# Editing an antibody against a bacterial TPR domain

A lysine in a loop between two helices marks this site, with glutamates and small hydrophobic patches nearby. The target is an ancillary SecYEG translocon subunit/cell division coordinator CpoB TPR domain-containing protein from Nitrosomonadales, and the binder is an antibody Fv.

Target: MSAIASLQLANILAEEKNYEAALKLLEAPHDAGFEGLFSDLKGDVLVALGKKAEAKTAYENALLKLDMDGKYRSLTQQKLEALG

Starting antibody: VH: QVQLTESGPGLVAPSQSLSITCTVSGFSHKYDADHWVRQPPGKGLEWLVVILYDDAKFYNSALKSRLSISKDNSKSQVFLKMNSLQTDDTAMYYCARRDDEMYWGQGTTLTVSS VL: DIELTQSPATLSVTPGDSVSLSCRASQSVSKDLHWYQQKSHESPRLLIKYASELESGIPSRFSGSGSGTDFTLSINSVETEDFGMYFCQQDYGAKLTFGGGTKLEIK

Here is the predicted structure of the unmutated complex.
């Protein structure tokens, strides 16, 4: 499954509150060029699961991998800051 | 510190329903998950149900038809209801809150007996 | 659902012995595997979190290792206060699973 298709499916699963399935998909091997987006969505799923510390780590990894001026990087930073 | 206290009926007849309340005190966090777990006498721990901060609920598959969970955030309370009790539902019932780590209550004993 | 299998069911040892307890998951739980001690008539007590992180206040003779499906709790030089039940627990997703337990008892 392509990285884009996996990301879309994981987002659908998370919207349906099927968090375990979303998490497994996000942890499966994927194109390294998409690691930032995968880590960002993984953070969102982990927040929903009540796993604050793990979510923080996922968002921090996302920030390391996302483009410096991308809109996703700014949103990820806001979500990380909201965790405290 | 997060502190949890269970309160329940103690003794219930077969076929009746259980209602147990978990009262949570201490610092409040946004992203809590609240679980119920039971332990029959001399046996292991059995997870029952969770309610997440976004109100998503997940159940032990074998018990799903008999379980419900709800919460009242204004009172910091989590409620377990279990229908159609039988004697093998006799156990210690714990509530637990997952934050950065799992905090457990002291448990409350339920005895199901004629 | 994720099943956790603990072995052995019982360990009989003399104080001073070193022991290892095994927990195997039916599918990967990454590092989301935690170890609890439970003594008679008490709530479970967290010992090790995330497979290998020692909980604050727990003696350093306890250690954990593993990831994925195979996990080990080790107790170096068992003390008399260590006798009791030991459970592994996973929380990879929303549902929790507990292992059946290993009873650590005096020989």
């Amino acid at each position: 499954m392509s990285a884009i298709a996996s990301l879309q499916l994981a987002n659908i699963l998370a919207e349906e509150k099927n968090y375990e399935a979303a998490l497994k998909l996000l942890e499966a091997p994927h194109d390294a060029g998409f690691e930032g987006l995968f880590s960002d969505l993984k953070g969102d799923v982990l927040v929903a699961l009540g796993k604050k510390a793990e979510a923080k780590t996922a968002y921090e990894n996302a920030l390391l991998k996302l483009d410096m001026d991308g809109k996703y990087r700014s949103l990820t930073q806001q979500k990380l800051e909201a965790l405290g | 510190q997060v502190q949890l206290t269970e309160s329940g009926p103690g003794l219930v007849a077969p076929s009746q329903s259980l209602s147990i309340t978990c009262t949570v005190s201490g610092f409040s966090h946004k992203y809590d998950a609240d679980h119920w777990v039971r332990q029959p006498p001399g046996k292991g721990l059995e997870w029952l149900v969770v309610i997440l901060y976004d109100d998503a609920k997940f159940y032990n598959s074998a018990l799903k038809s008999r379980l419900s969970i709800s919460k009242d955030n204004s009172k910091s309370q989590v409620f377990l209801k279990m229908n159609s009790l039988q004697t093998d539902d006799t156990a210690m019932y714990y509530c637990a809150r997952r934050d950065d780590e799992m905090y457990w209550g002291q448990g409350t004993t339920l005895t199901v007996s004629s | 659902d994720i099943e956790l299998t603990q072995s052995p069911a019982t360990l009989s040892v003399t104080p001073g012995d070193s022991v290892s307890l095994s927990c195997r998951a039916s599918q990967s739980v990454s590092k989301d595997l935690h170890w609890y001690q439970q003594k008679s008539h008490e709530s479970p007590r967290l010992l090790i979190k995330y497979a290998s992180e020692l909980e604050s206040g727990i003696p350093s003779r306890f250690s954990g290792s593993g990831s994925g499906t195979d996990f080990t709790l080790s107790i170096n030089s068992v003390e008399t206060e260590d006798f009791g039940m030991y459970f592994c627990q996973q929380d990879y997703g929303a549902k929790l699973t507990f292992g059946g337990g290993t009873k650590l008892e005096i020989k």

All structures and binding effects here are model predictions, not experimental findings. Numbering runs sequentially along each chain. Each variant is built on and compared with the template, the best design so far.

## Heavy-chain A33M + D100E, light-chain Y50K + D91W

How would you characterise this variant's predicted binding? Greatly impaired.

No reliable pose emerges. In the template, light-chain Y50 rests against target E54 and D91 makes a backbone hydrogen bond with target K51, while both heavy-chain positions only graze the target. Tryptophan may crowd the lysine, but no edit is tested alone.

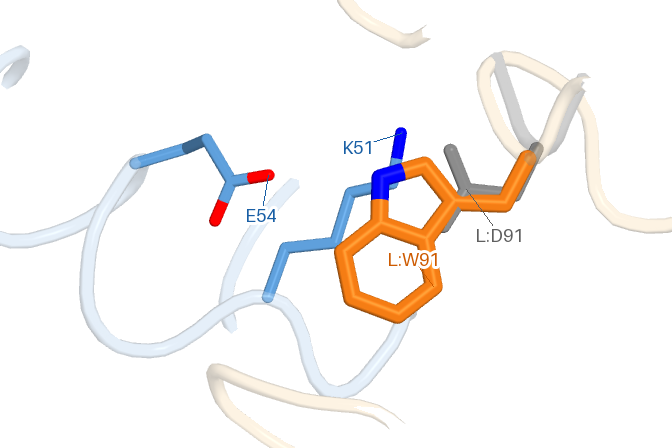
Light-chain D91W near target K51 and E54, overlaid on the template's pose, with the old side chain gray, the new orange and target residues blue. Here and below, any dashes link polar atoms that lie close in one sampled model; a bond that most other predictions lack is treated as absent in the text.

## Heavy-chain Y31F, light-chain Y50F + Y92R + G93K

Briefly, what do these edits do to predicted binding? They weaken it sharply.

The model cannot place this variant confidently. Light-chain Y92, in CDR-L3, lies across target E20, L23, K24 and E27 and hydrogen-bonds to E27. Arginine might seem suited to those glutamates, but it probably replaces the ring's packing poorly.

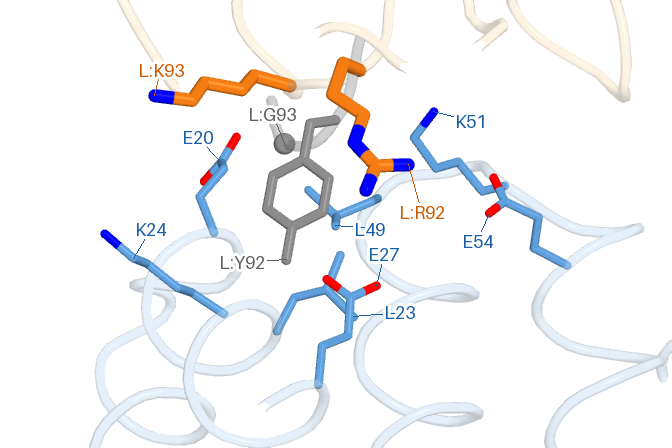
Light-chain Y92R + G93K beside target E20, L23, K24 and E27.

## Heavy-chain D32H + Y53V + A56S + M102L

Might these edits make the antibody a weaker binder? Not weaker; it is predicted to be stronger, and becomes the template.

In CDR-H2, V53 gives up the tyrosine's packing on target V47 and A48, and S56 only brushes target K17 and Y19. H32 now grazes target G50, and L102 stays clear. Unedited heavy-chain H29 gains packing on target K52, but the contacts leave the improvement largely unexplained.

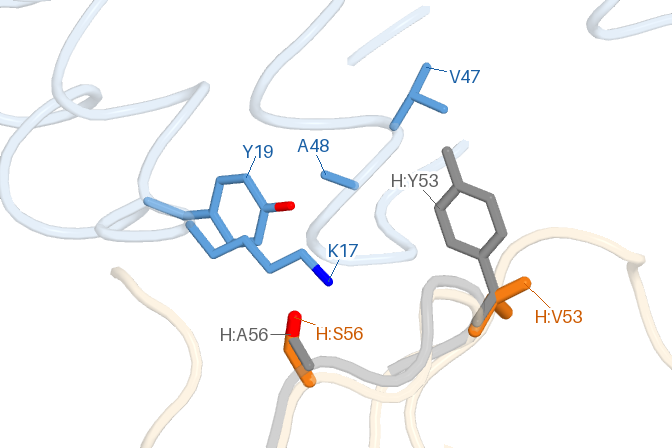
Heavy-chain A56S + Y53V with target K17, Y19, V47 and A48.

## Heavy-chain A33Y + L52M, light-chain Y92D + G93V

Would you agree that this variant beats the template? No, it is predicted to bind far worse.

No dependable pose remains. Heavy-chain L52 had packed on target Y19, and light-chain Y92 had covered the neighbouring helix. Aspartate there would face target E20 and E27, so repulsion is plausible, as is crowding from the enlarged positions 33 and 93.

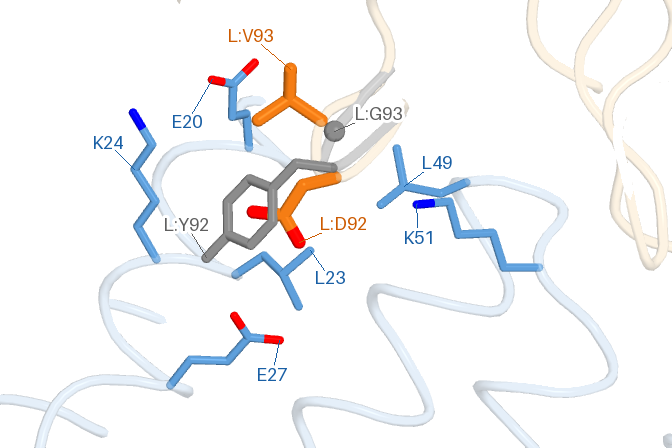
Light-chain Y92D + G93V near target E20, L23 and E27, overlaid on the template's pose.

## Heavy-chain Y31Q, light-chain Y50K + D91I

Should you worry about binding here? Yes, it is predicted to worsen.

The antibody changes pose. Heavy-chain Y31, in CDR-H1, had packed on target V47, K52 and L83; glutamine instead hydrogen-bonds to the backbone of target L64, K65 and L66. The edited light-chain positions lose hold of target E54 and K51.

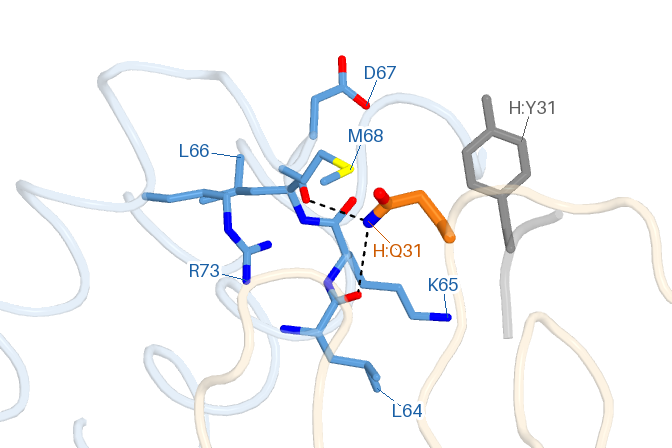
Heavy-chain Y31Q near target L64, K65 and L66, with the old binder overlaid on the new pose.

## Heavy-chain Y31T + H32T, light-chain D91Y

What is the expected binding outcome? Severely impaired binding.

The pose shifts again. Heavy-chain T31 and light-chain Y91 find no lasting contact, and heavy-chain T32 merely skims target L64. Threonine is probably too short to cover the tyrosine's patch.

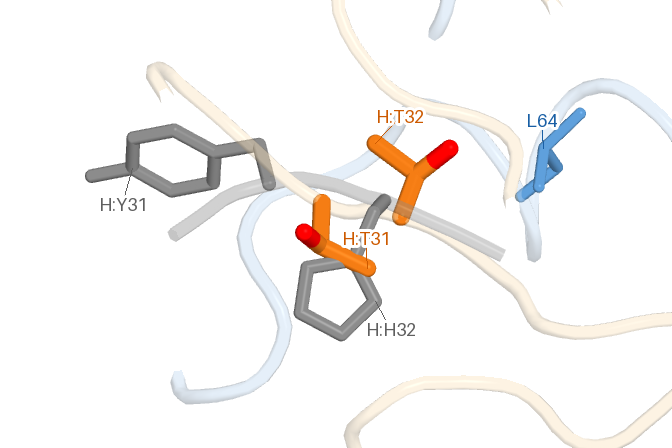
Heavy-chain Y31T + H32T near target L64, with the old binder overlaid on the new pose.

## Heavy-chain S56T, light-chain D32S + Y92M

In short, how does predicted binding respond? It falls steeply.

Heavy-chain T56 packs on target K17, and light-chain S32 removes a negative charge beside target E54. Both look helpful, but M92 keeps only the backbone hydrogen bond to target K51. Losing the tyrosine's helix contacts probably outweighs the rest.

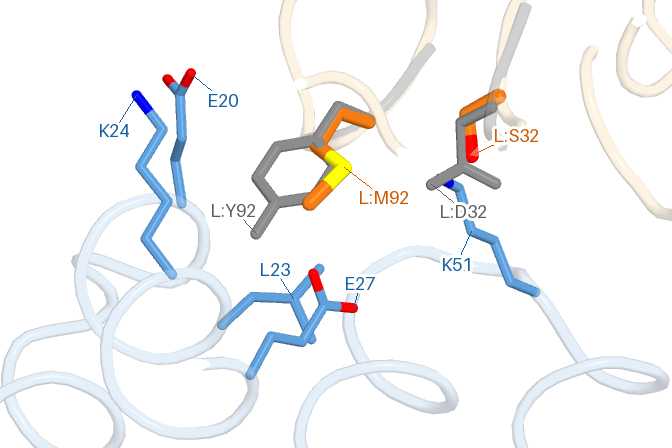
Light-chain Y92M + D32S with target E20, L23, K24, E27 and K51.

## Heavy-chain H29D + R98M, light-chain D32Y

Could this combination weaken binding? The prediction is stronger binding, and all three edits carry forward.

In CDR-H3, R98 had salt-bridged target E54 while sitting near positive K51; neutral M98 packs on target G50 and K51. Light-chain Y32 replaces an acid near target E54 with a ring that packs on K51 and E54 and hydrogen-bonds to E54, which light-chain Y50 releases. Heavy-chain D29 salt-bridges target K52. Relieving two like-charge pairings may explain the gain.

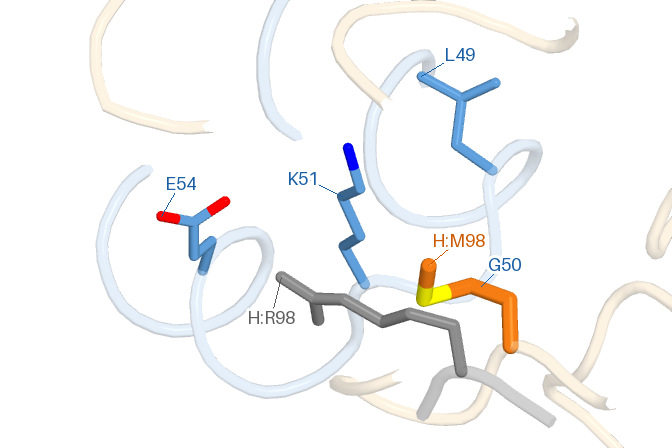
Heavy-chain R98M with target G50, K51 and E54.

## Heavy-chain F58I + D99Q

Is it fair to call this variant a better binder? Yes, it is predicted to bind better, and becomes the template.

The edited positions hardly explain why: I58 still packs on target K17, and Q99 still only grazes target G50. Elsewhere, light-chain A94 and K95 gain backbone hydrogen bonds to target E20, while some heavy-chain contacts go, suggesting a subtle resettling.

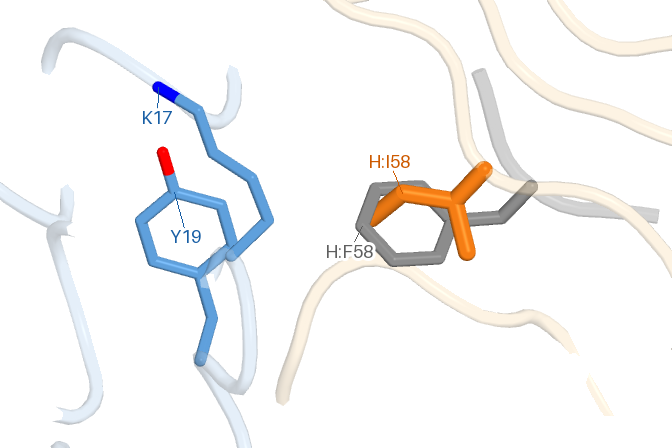
Heavy-chain F58I beside target K17 and Y19.

## Light-chain S30K + Y50H + D91E

Is there reason to fear for binding? Yes, a large loss is predicted.

The antibody docks differently. K30, replacing a serine with no lasting contact, salt-bridges target D67, and E91 leaves target K51 for R73 and S74. H50 stays disengaged. These new bonds apparently cannot replace the original interface.

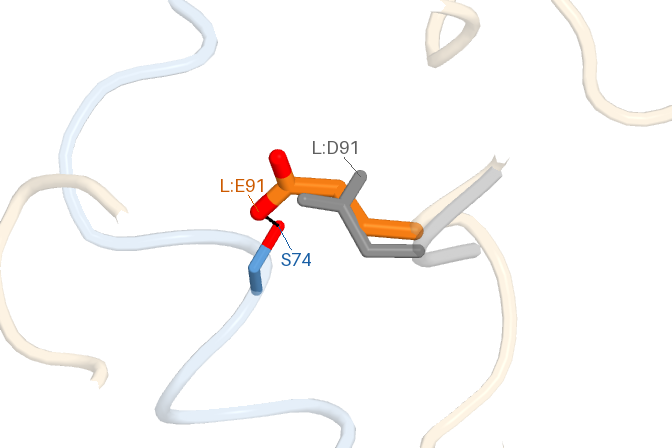
Light-chain D91E near target S74, with the old binder overlaid on the new pose.

## Heavy-chain Y31L, light-chain Y32Q

How would you describe the predicted effect? Binding is badly impaired.

No trustworthy pose is found. Heavy-chain Y31 had packed on target V47, K52 and L83 and hydrogen-bonded to the A82 backbone; light-chain Y32 had held target E54. Neither replacement combines a flat ring with a hydroxyl, which may matter at either position.

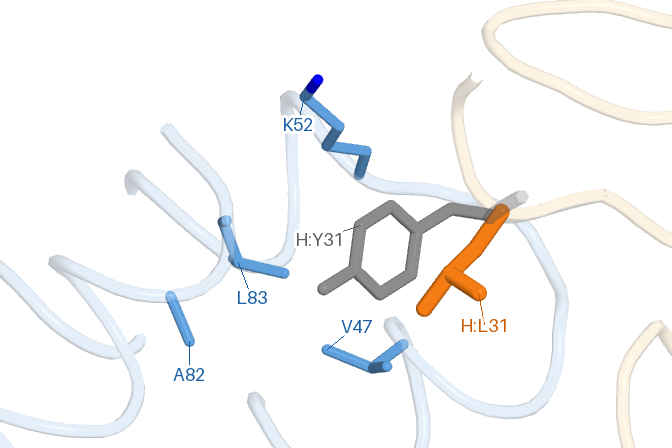
Heavy-chain Y31L among target V47, K52, A82 and L83, overlaid on the template's pose.

## Heavy-chain V53N, light-chain Y92P

Briefly, what happens to modelled binding? It drops dramatically.

The pose becomes uncertain. Polar asparagine replaces a valine packed on target A48. Proline cannot reproduce Y92's hydrogen bonds to target E27 and the K24 backbone, and may distort CDR-L3.

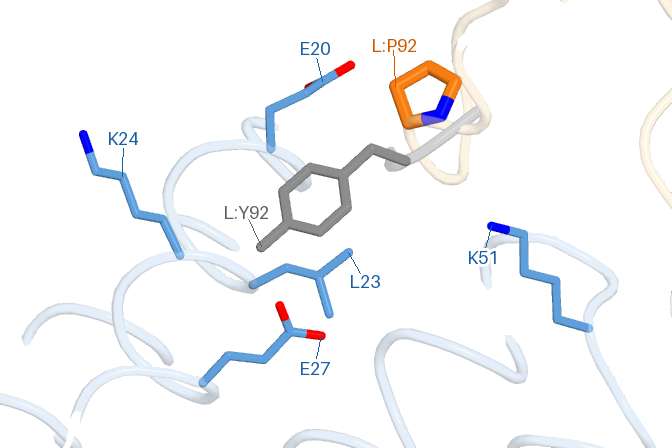
Light-chain Y92P near target E20, L23, K24 and E27, overlaid on the template's pose.

## Light-chain D91E + Y92T

Might this pair give a weaker binder? Yes, a weaker one is predicted.

E91 adds packing and a salt bridge with target K51, but T92 only brushes target E20 and L23, and light-chain A94 loses its bond to E20. The salt bridge seems too little compensation for the missing ring.

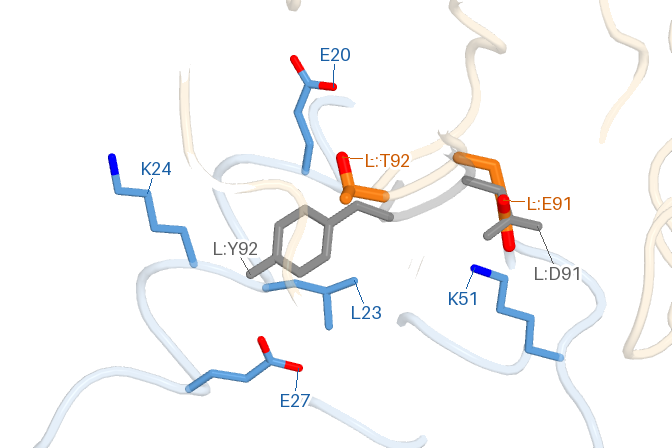
Light-chain Y92T + D91E with target E20, L23, E27 and K51.

## Heavy-chain D29H + V53W

Would you agree that this variant improves on the template? No, predicted binding is about equal, so the template stays.

H29 trades the salt bridge to target K52 for packing, while W53 covers target V47 as well as A48. The edits may offset each other, or both positions may be tolerant.

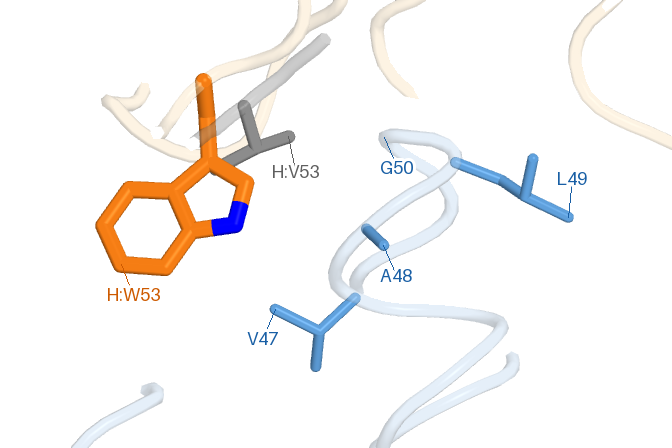
Heavy-chain V53W beside target V47 and A48.

## Heavy-chain V53L + S56W + M98L

Should these edits cause concern? Yes, binding is predicted to worsen greatly.

The model settles on no convincing pose. Position 53 has accepted larger residues, so likelier causes are tryptophan crowding target K17, where serine packed, or branched leucine fitting target G50 and K51 less well than methionine.

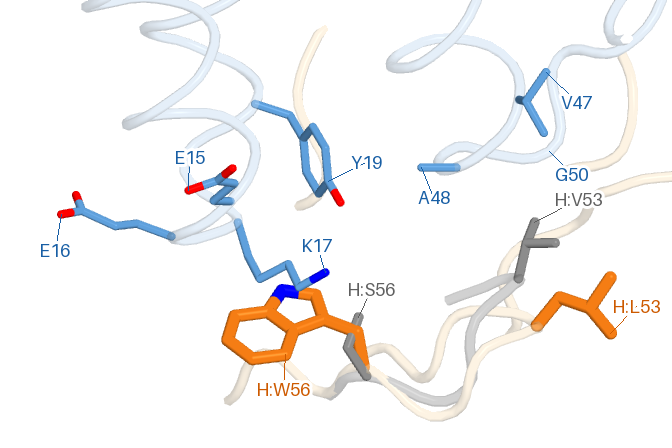
Heavy-chain S56W + V53L near target K17, Y19, V47 and A48, overlaid on the template's pose.

## Heavy-chain D100T, light-chain Y32N

How would you characterise the computed outcome? Binding is much impaired.

Heavy-chain D100 had hydrogen-bonded to the backbone of target G50, K52 and A53. In a changed pose, T100 only grazes target K71, and light-chain N32 leaves target E54 for G70 and S74. Both original residues may help fix the antibody's position.

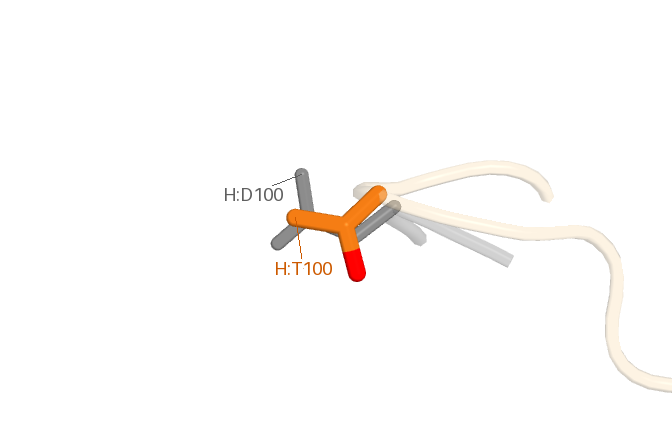
Heavy-chain D100T, with the old binder overlaid on the new pose and no target residue close enough to draw.

## What this target wants from a binder

The best design carries heavy-chain H29D + D32H + Y53V + A56S + F58I + R98M + D99Q + M102L and light-chain D32Y. It is predicted to bind far better than the start, with a confidently modelled interface.

Final antibody: VH: QVQLTESGPGLVAPSQSLSITCTVSGFSDKYHADHWVRQPPGKGLEWLVVILVDDSKIYNSALKSRLSISKDNSKSQVFLKMNSLQTDDTAMYYCARMQDELYWGQGTTLTVSS VL: DIELTQSPATLSVTPGDSVSLSCRASQSVSKYLHWYQQKSHESPRLLIKYASELESGIPSRFSGSGSGTDFTLSINSVETEDFGMYFCQQDYGAKLTFGGGTKLEIK

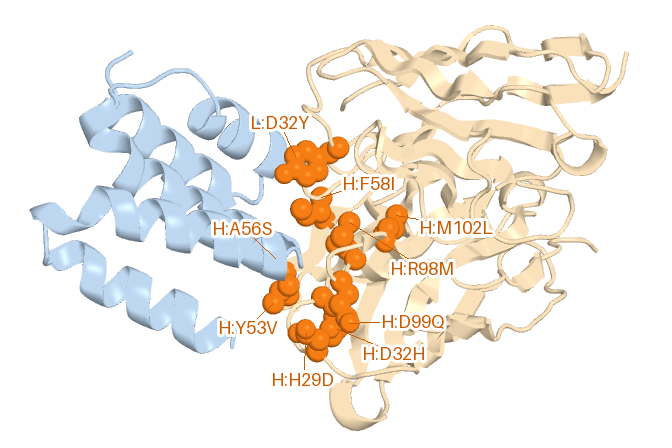
The final complex, with the target pale blue, the binder pale orange and side chains that differ from the start as orange spheres.

The predictions favor three tyrosines: light-chain Y92 across target E20, L23 and E27, heavy-chain Y31 on target V47, K52 and L83, and light-chain Y32 at target E54. Around the target's G50 and K51 loop, they favor flexible, neutral heavy-chain M98, with aspartates at heavy-chain 100 and light-chain 91. Heavy-chain D29 and D54 pair with target K52 and K17, although 29 also accepts histidine. Hydrophobic heavy-chain L52, V53 and I58 complete the packing, and 53 tolerates large rings.

The predictions argue against replacing those tyrosines, placing like charges beside target K51 or E54, and adding bulk at light-chain 91 or heavy-chain 56. Because edits always come in groups, these preferences are inferences from combinations.